Mutating a minibinder against a GIY-YIG nuclease family protein

A lysine set between an isoleucine and a valine marks the middle of this site, where charged and hydrophobic side chains share a surface of strands. The target is a GIY-YIG nuclease family protein from the Bacteroidota/Chlorobiota group, and the binder is a 90-residue helical miniprotein. All structures and binding outcomes here come from prediction, with nothing measured at the bench.

Target sequence: MNSGTYQLYIHVKKDLKIKVGSLGVCFFPKGLYNYTGSAMKNLEQRIARHKSKVKKIHWHIDYLLTSKSTEIIKVRKYPSTERKECYYNQKMTRKKGAFIPVKGFGSSDCRECESHLVGIR

Starting binder: MLSLLEIAVKYFKKYLKIAKRRKKAGKLTDSQDNILRIVQLFMALIAEGEFTEEELRQMIEVIVKKLKKDKNPEIKELGKEMEKDLKKNQ

Modelled complex:
């Protein structure tokens, strides 16, 4: 099965100030982050695309991941025929020390989550 | 032969010791501090018990690459030792 929810653990090597589409200029303090997304087909290809620094911008996360100051350090996958992105993201937002650097980041389809990019302290 | 979990815990603990000593001495570089943050996260994830064999391998490989690239001889050698143990796990 090549579908499901995935989580990217992202290292931001230095403080970043970048424009993220319609969200405007956003600030990403140096540190560790979790991004939760889903792919209902071609899950492995989606993850491979996230690892590429050269790609056409489609999603909020693309603005962050194409920066030379960021890297994916770990990937977790949850194979499923259902979209469980909000469920897994909420588990991350409830962890001790979690913070939201940018409201509305990657969460347009989820009314229950302020952001699908969660900072880890 | 060490398991992936034993490899991760062994070398992450060794790096923590080296990094903490260097930090106390005012000698921890920015790169070494970044590695320290990542190792601390990985140890926390391991402690939670939420990981697969594939995830353990990812974590080990990320740290091996970063340690081998470090200019400090002790840290570079740690990375080489970690890689050697990882290859024996095959």
């Amino acid at each position: 099965m090549n579908s499901g929810t995935y989580q990217l653990y992202i290292h931001v090597k230095k403080d970043l100030k970048i424009k993220v589409g319609s969200l405007g200029v956003c600030f990403f303090p140096k540190g560790l982050y979790n991004y939760t997304g889903s792919a209902m087909k071609n899950l492995e290809q989606r993850i491979a695309r996230h690892k590429s620094k050269v790609k056409k911008i489609h999603w909020h996360i693309d603005y962050l991941l194409t920066s030379k100051s960021t890297e994916i350090i770990k990937v977790r996958k949850y194979p499923s025929t259902e979209r469980k992105e909000c469920y897994y993201n909420q588990k991350m937002t409830r962890k001790k020390g979690a913070f939201i650097p940018v409201k509305g980041f990657g969460s347009s389809d989820c009314r229950e989550c302020e952001s699908h990019l969660v900072g880890i302290r | 032969m060490l398991s992936l979990l034993e490899i991760a815990v062994k070398y992450f603990k060794k790096y923590l010791k080296i990094a903490k000593r260097r930090k106390k001495a005012g000698k921890l570089t920015d790169s070494q501090d970044n590695i320290l943050r990542i190792v601390q996260l990985f140890m926390a994830l391991i402690a939670e018990g939420e990981f697969t064999e594939e995830e353990l391998r990812q974590m080990i490989e990320v740290i091996v690459k970063k340690l081998k690239k470090d200019k400090n001889p002790e840290i570079k050698e740690l990375g080489k030792e970690m890689e050697k143990d990882l290859k024996k796990n095959q």

Each round mutates the current lead, which is initially the starting binder.

Round 1. Q58M replaces a helix 3 glutamine that hydrogen bonds to the backbone of target V75. The variant is predicted to bind more weakly than the current lead. Methionine rests against target K74 and V75, but this packing apparently cannot repay the lost hydrogen bond.

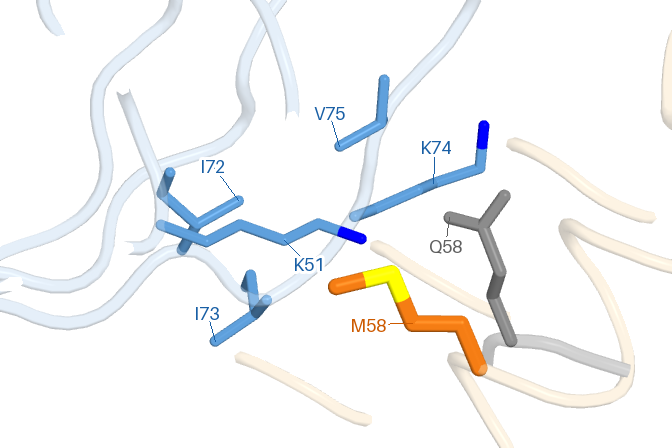
Q58M beside target I73, K74 and V75, with the old side chain gray, the new one orange and target residues blue. Only one of the repeated predictions is pictured each time, with dashes for its possible hydrogen bonds; the description keeps to bonds found in a majority of the models.

Round 2. R37K, L41K and K66M go in together. R37 sits near the like charge of target K30, L41 lies against target L32 and I120, and K66 pairs with target E71. As a result of these mutations, much predicted affinity is lost. No reliable pose emerges. A lysine on a hydrophobic patch is a plausible culprit, but its effect is not isolated.

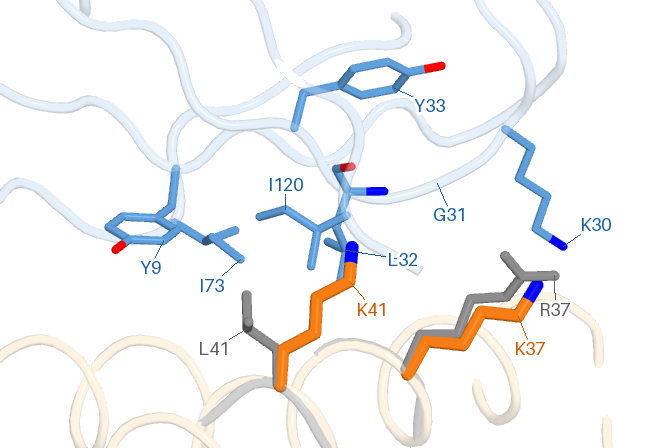
L41K and R37K laid onto the earlier design's pose, near target K30, L32 and I120.

Round 3. Q58N shortens the side chain that reaches the backbone of target V75. If tested, it is expected to come out behind the current lead. N58 holds no lasting contact, and the binder's links to target K30, K77 and I120 drop out, although binder L41 picks up target Y9. The amide probably needs glutamine's extra carbon to reach the strand.

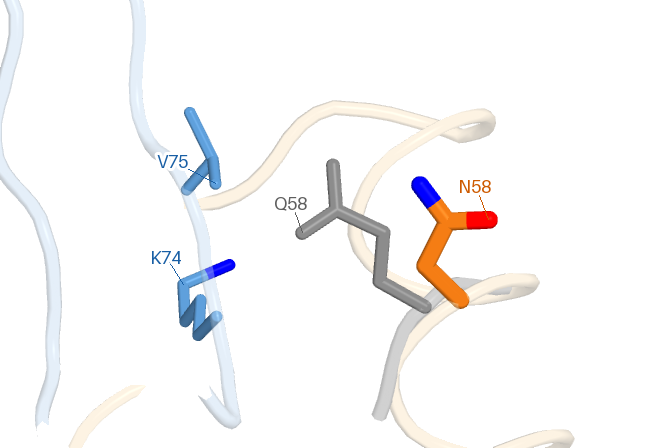
Q58N near target K74 and V75.

Round 4. E55L changes a helix 3 glutamate that lies along target K74 and R76 and forms salt bridges with both. Modelled affinity falls sharply. The complex cannot be placed with confidence, which suggests that these basic residues need a countercharge that leucine cannot supply.

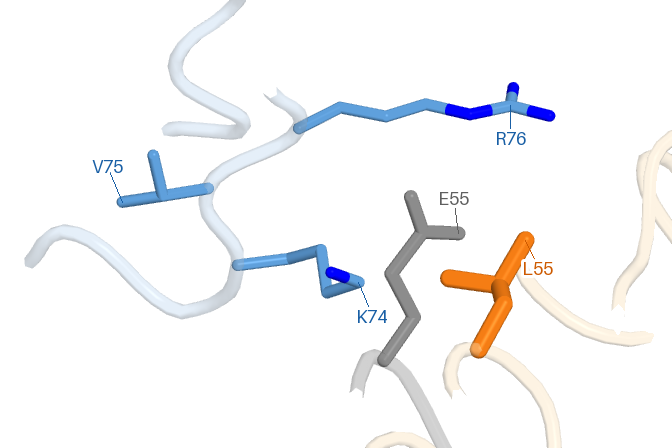
E55L near target K74, V75 and R76.

Round 5. The mutation is K66M alone, at the helix 3 lysine paired with target E71. The computed verdict is destabilizing for binding. Methionine finds no steady partner, so losing the salt bridge is the likely cost. The drop is smaller than in round 2, implying that the other mutations there also mattered.

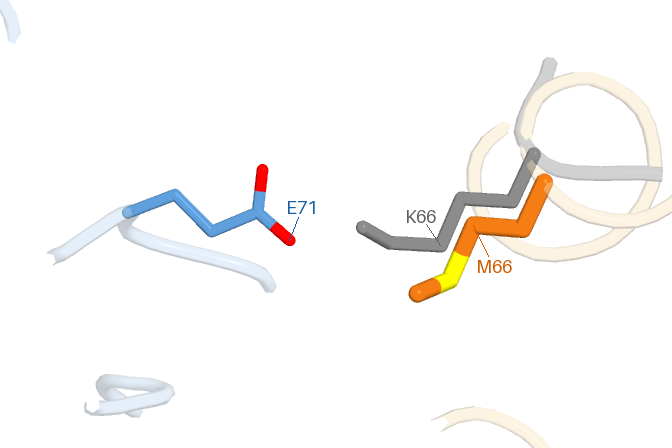
K66M near target E71.

Round 6. N34Y alters a helix 2 asparagine that touches target H11 and hydrogen bonds to target K30. This variant is predicted to be a much weaker binder than the current lead. Tyrosine leans on both residues without the hydrogen bond, and binder E55 stops packing against target R76. New contacts from binder R37 and L41 do not compensate; the ring may be too bulky here.

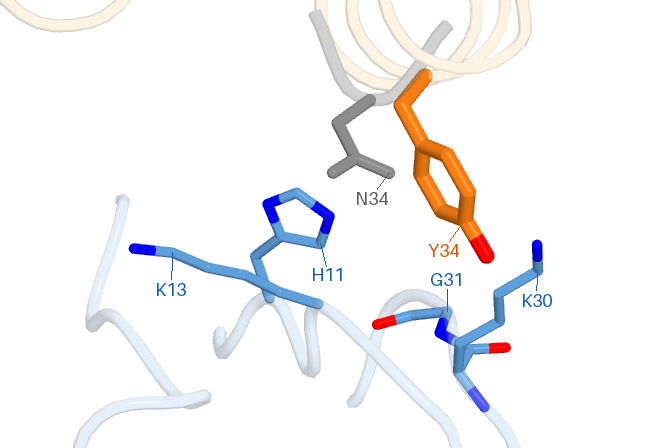
N34Y near target H11, K13 and K30.

Round 7. I38L, L41V and F51Y are combined. In helix 2, I38 contacts target H11 and I73, and L41 contacts target L32 and I120; F51, in a loop, only grazes target R76. With these mutations comes a large loss of computed affinity. The pose is too uncertain to read. Reshaping neighboring hydrophobic side chains may spoil the fit, but no single mutation can be blamed.

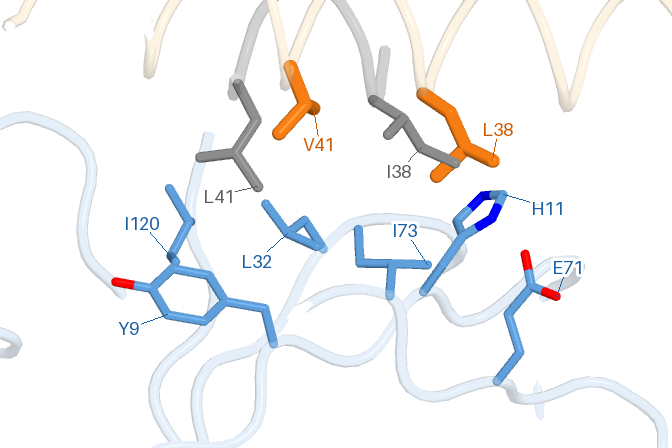
I38L and L41V near target H11, L32, I73 and I120.

Round 8. Q58F puts a ring in place of the glutamine bonded to the backbone of target V75. The prediction is that it would finish far behind the current lead. F58 settles against target I73, while the binder loses contacts with target K30, K74 and I120. Every replacement tried here gives up the backbone hydrogen bond, and the ring's bulk probably adds to the penalty.

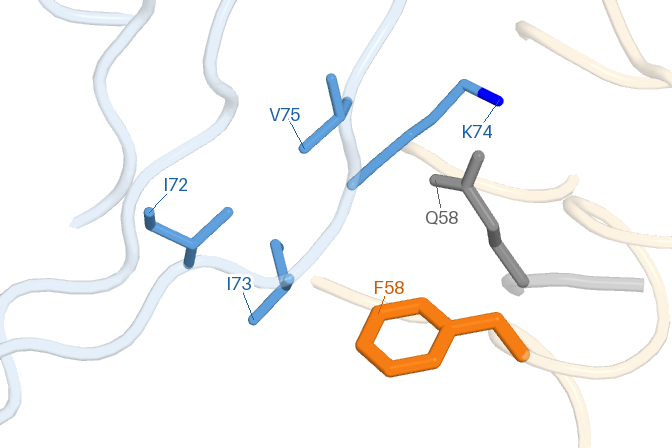
Q58F near target I73, K74 and V75.

Round 9. N34F again replaces the asparagine that meets target H11 and K30. Predicted affinity drops steeply. Phenylalanine keeps only H11, binder I38 loses that histidine, and binder L41 shifts from target L32 and I120 to Y9. Taken with round 6, this suggests that an aromatic ring unsettles helix 2 where a small polar side chain fits.

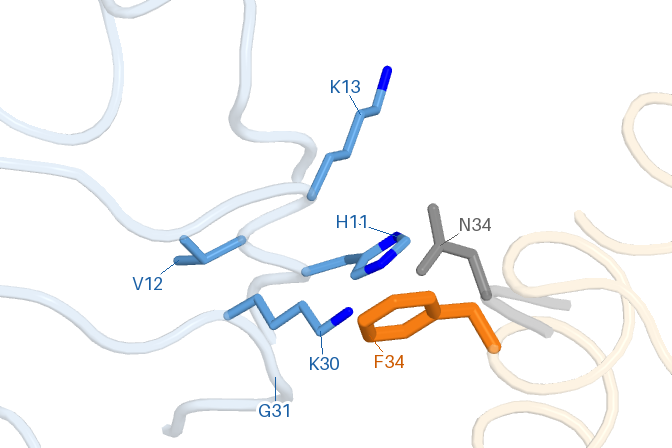
N34F near target H11, K13 and K30.

Round 10. The mutation is L41W, at the leucine resting on target L32 and I120. It is modelled as destabilizing for binding. Tryptophan retains both partners and adds target Y9 and I73, so the contacts do not explain the result. Broader contact need not mean a better fit.

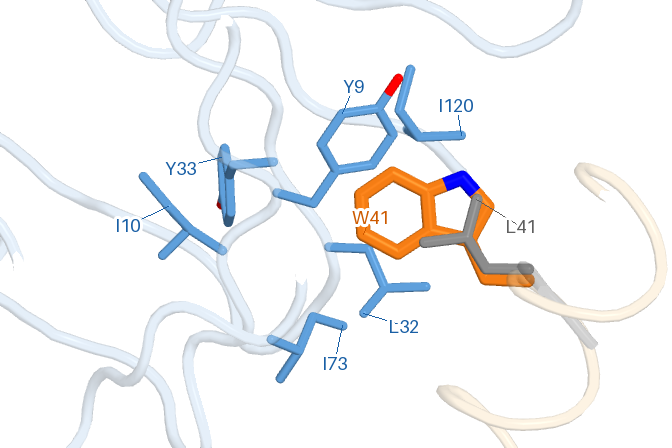
L41W among target Y9, L32, I73 and I120.

Round 11. L45E replaces a helix 2 leucine lying against target Y9 and K74. The variant is predicted to be the stronger binder and becomes the current lead. Glutamate still touches Y9, now hydrogen bonds to it, and forms salt bridges with target K74 and R76. Binder Q58 also gains packing against K74. The carboxylate likely satisfies polar groups that leucine could only cover.

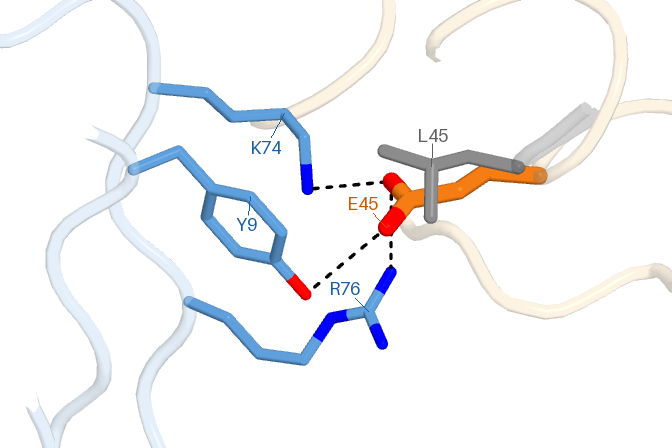
L45E near target Y9, K74 and R76.

Round 12. E48D shortens a helix 2 glutamate paired with target K95. Predicted affinity is essentially neither gained nor lost, and E48 stays. Aspartate makes no persistent contact, suggesting that this salt bridge to a target loop contributes little.

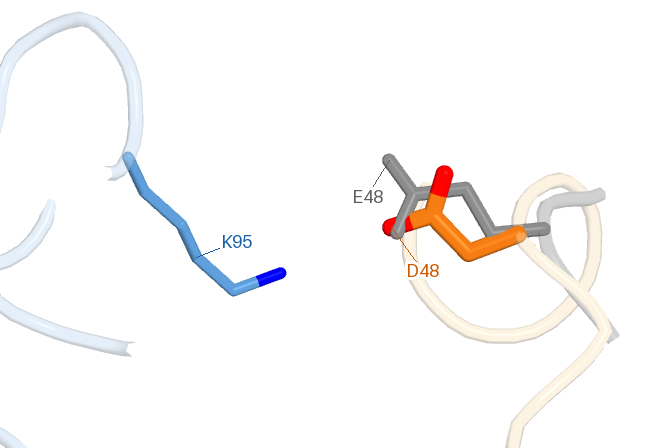
E48D near target K95.

Round 13. I38L, F51Y and M59Q are made together. I38 meets target H11 and I73, F51 brushes target R76, and M59 in helix 3 lies against target K74. If tested, the variant is expected to trail the current lead by a wide margin. No dependable binding arrangement appears. I38L and F51Y also featured in round 7, which makes them suspects, but neither is tried alone.

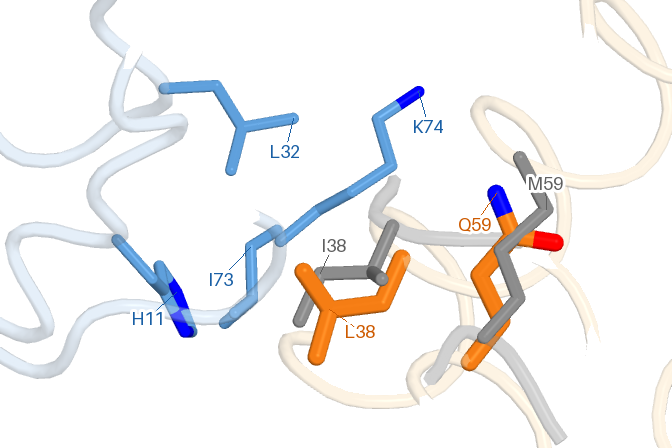
I38L and M59Q near target H11, I73 and K74.

Round 14. F51D changes the loop phenylalanine that scarcely reaches target R76. Modelled affinity rises, and the current lead now carries L45E and F51D. Aspartate forms salt bridges with target K74 and R76. These apparently outweigh the loss of binder E50's backbone hydrogen bond to R76, along with binder E55's salt bridge and Q58's packing at K74.

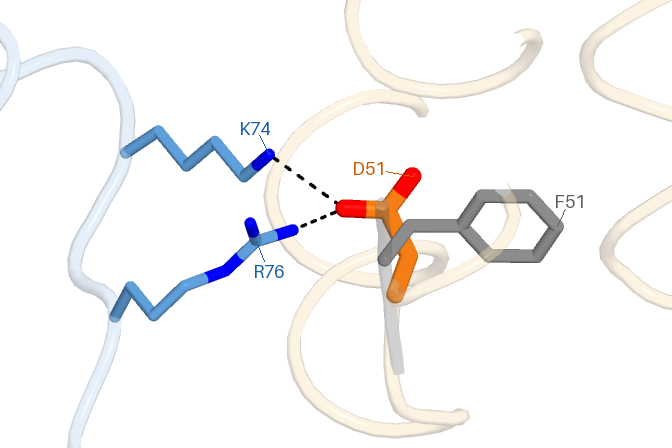
F51D near target K74 and R76.

Round 15. The mutation is I38V, trimming the isoleucine against target H11 and I73. The computed verdict is neutral for binding, so I38 is kept. Valine holds both contacts, probably because it remains branched and hydrophobic. Binder R37 and K66 come close to the like charges of target K30 and K13, respectively.

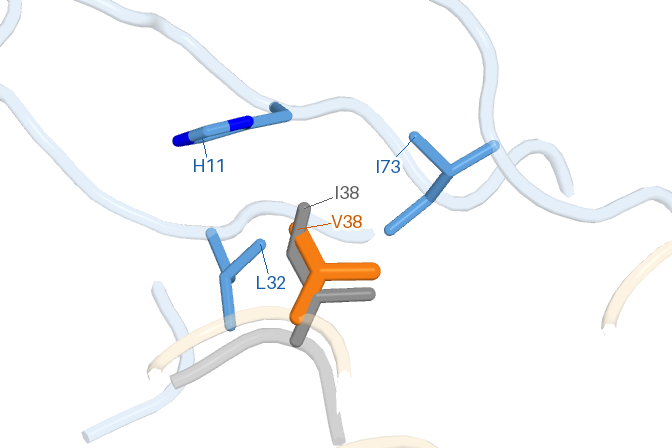
I38V near target H11, L32 and I73.

Round 16. K69N changes a helix 3 lysine with no regular partner on the target. The variant is predicted to bind about as well as the current lead and is not carried forward. Asparagine also stays clear of the target, which likely explains the indifference.

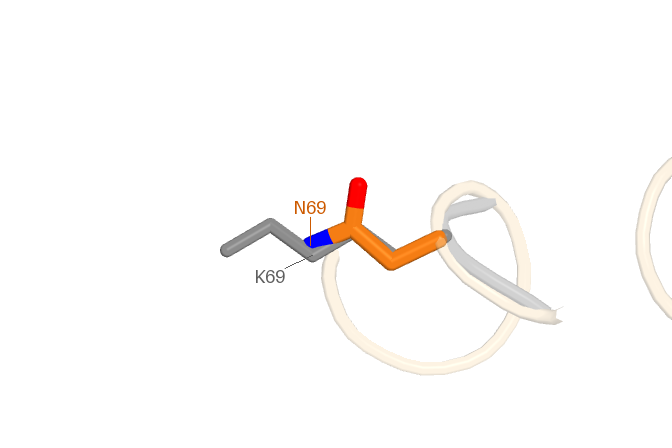
K69N, with no target residue close enough to draw.

Round 17. F42E replaces a helix 2 phenylalanine seated against target I73 and K74. As a result, predicted affinity is lost. Glutamate pairs with K74 and binder E50 engages target R76, but position 42 no longer covers I73, and binder E45 loses target Y9. Another acid apparently cannot substitute for hydrophobic packing here.

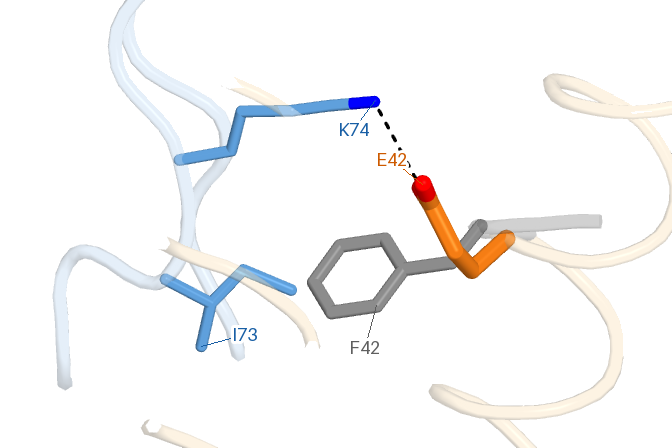
F42E near target I73 and K74.

Round 18. I38T introduces a hydroxyl where isoleucine meets target H11 and I73. It is expected to place behind the current lead. Threonine only skims target L32 and I73, and binder N34 loses its hydrogen bond to target K30. Since the similarly sized valine is tolerated, polarity is the likely problem.

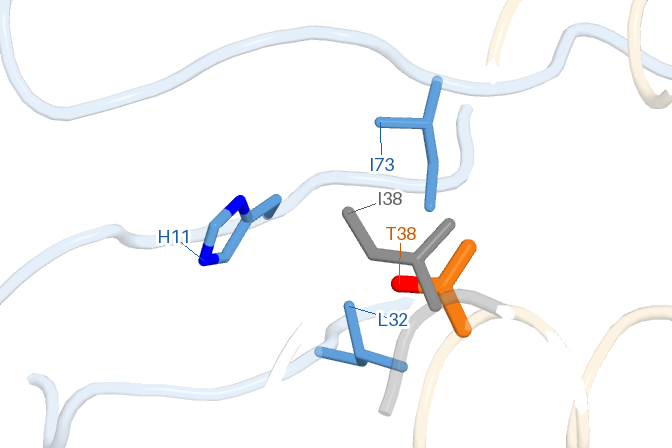
I38T near target H11, L32 and I73.

Round 19. R37M, L67F and L86Y enter together. R37 lightly touches target K30, G31 and L32, while L67 in helix 3 and L86 in helix 4 have no stable target contact. Computed affinity rises, and all three mutations are kept. M37 nestles against that same target stretch, and binder D33 gains a salt bridge with K30. Binder N34 trades its K30 hydrogen bond for bonds to target H11 and the K13 backbone. F67 and Y86 remain off the interface. Removing a positive charge beside K30 plausibly helps, but the credit cannot be divided among the mutations.

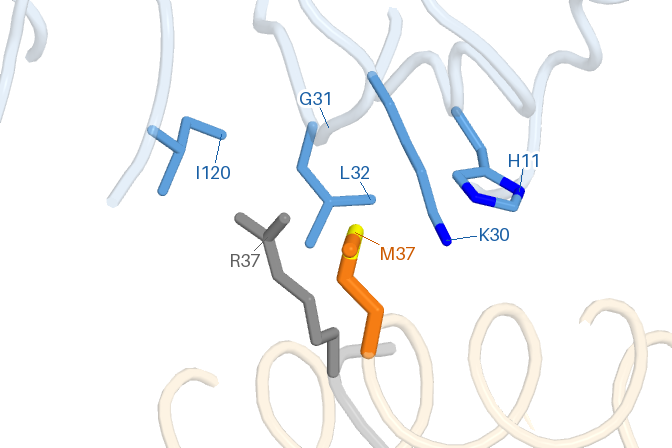
R37M near target K30, G31 and L32.

The round 19 design is the best overall, carrying R37M, L45E, F51D, L67F and L86Y. It is predicted to bind far better than the starting binder, with a confidently modelled interface.

Final binder: MLSLLEIAVKYFKKYLKIAKRRKKAGKLTDSQDNILMIVQLFMAEIAEGEDTEEELRQMIEVIVKKFKKDKNPEIKELGKEMEKDYKKNQ

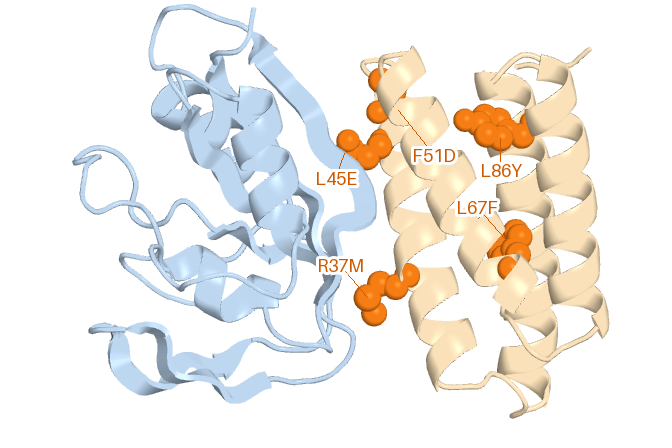
The final complex, with the target pale blue, the binder pale orange and side chains that differ from the start as orange spheres.

For this target, the predictions favor acids around its K74 and R76, supplied by binder E45, D51 and E55, with E45 also bonding to target Y9. Alongside, they favor hydrophobic cover for target H11, L32, I73 and I120: isoleucine or valine at binder position 38, leucine at 41 and phenylalanine at 42. Methionine at 37 appears suitable, though it is only tried in combination.

The preferred polar anchors on the binder are a small amide at 34, a glutamine at 58 long enough to reach the target V75 backbone, and a lysine at 66 facing target E71. Binder positions 48 and 69 tolerate the changes tried. The predictions argue against aromatic rings at 34 or 58, tryptophan at 41, polar replacements at 38 or 42, and removing the charge at 55 or 66.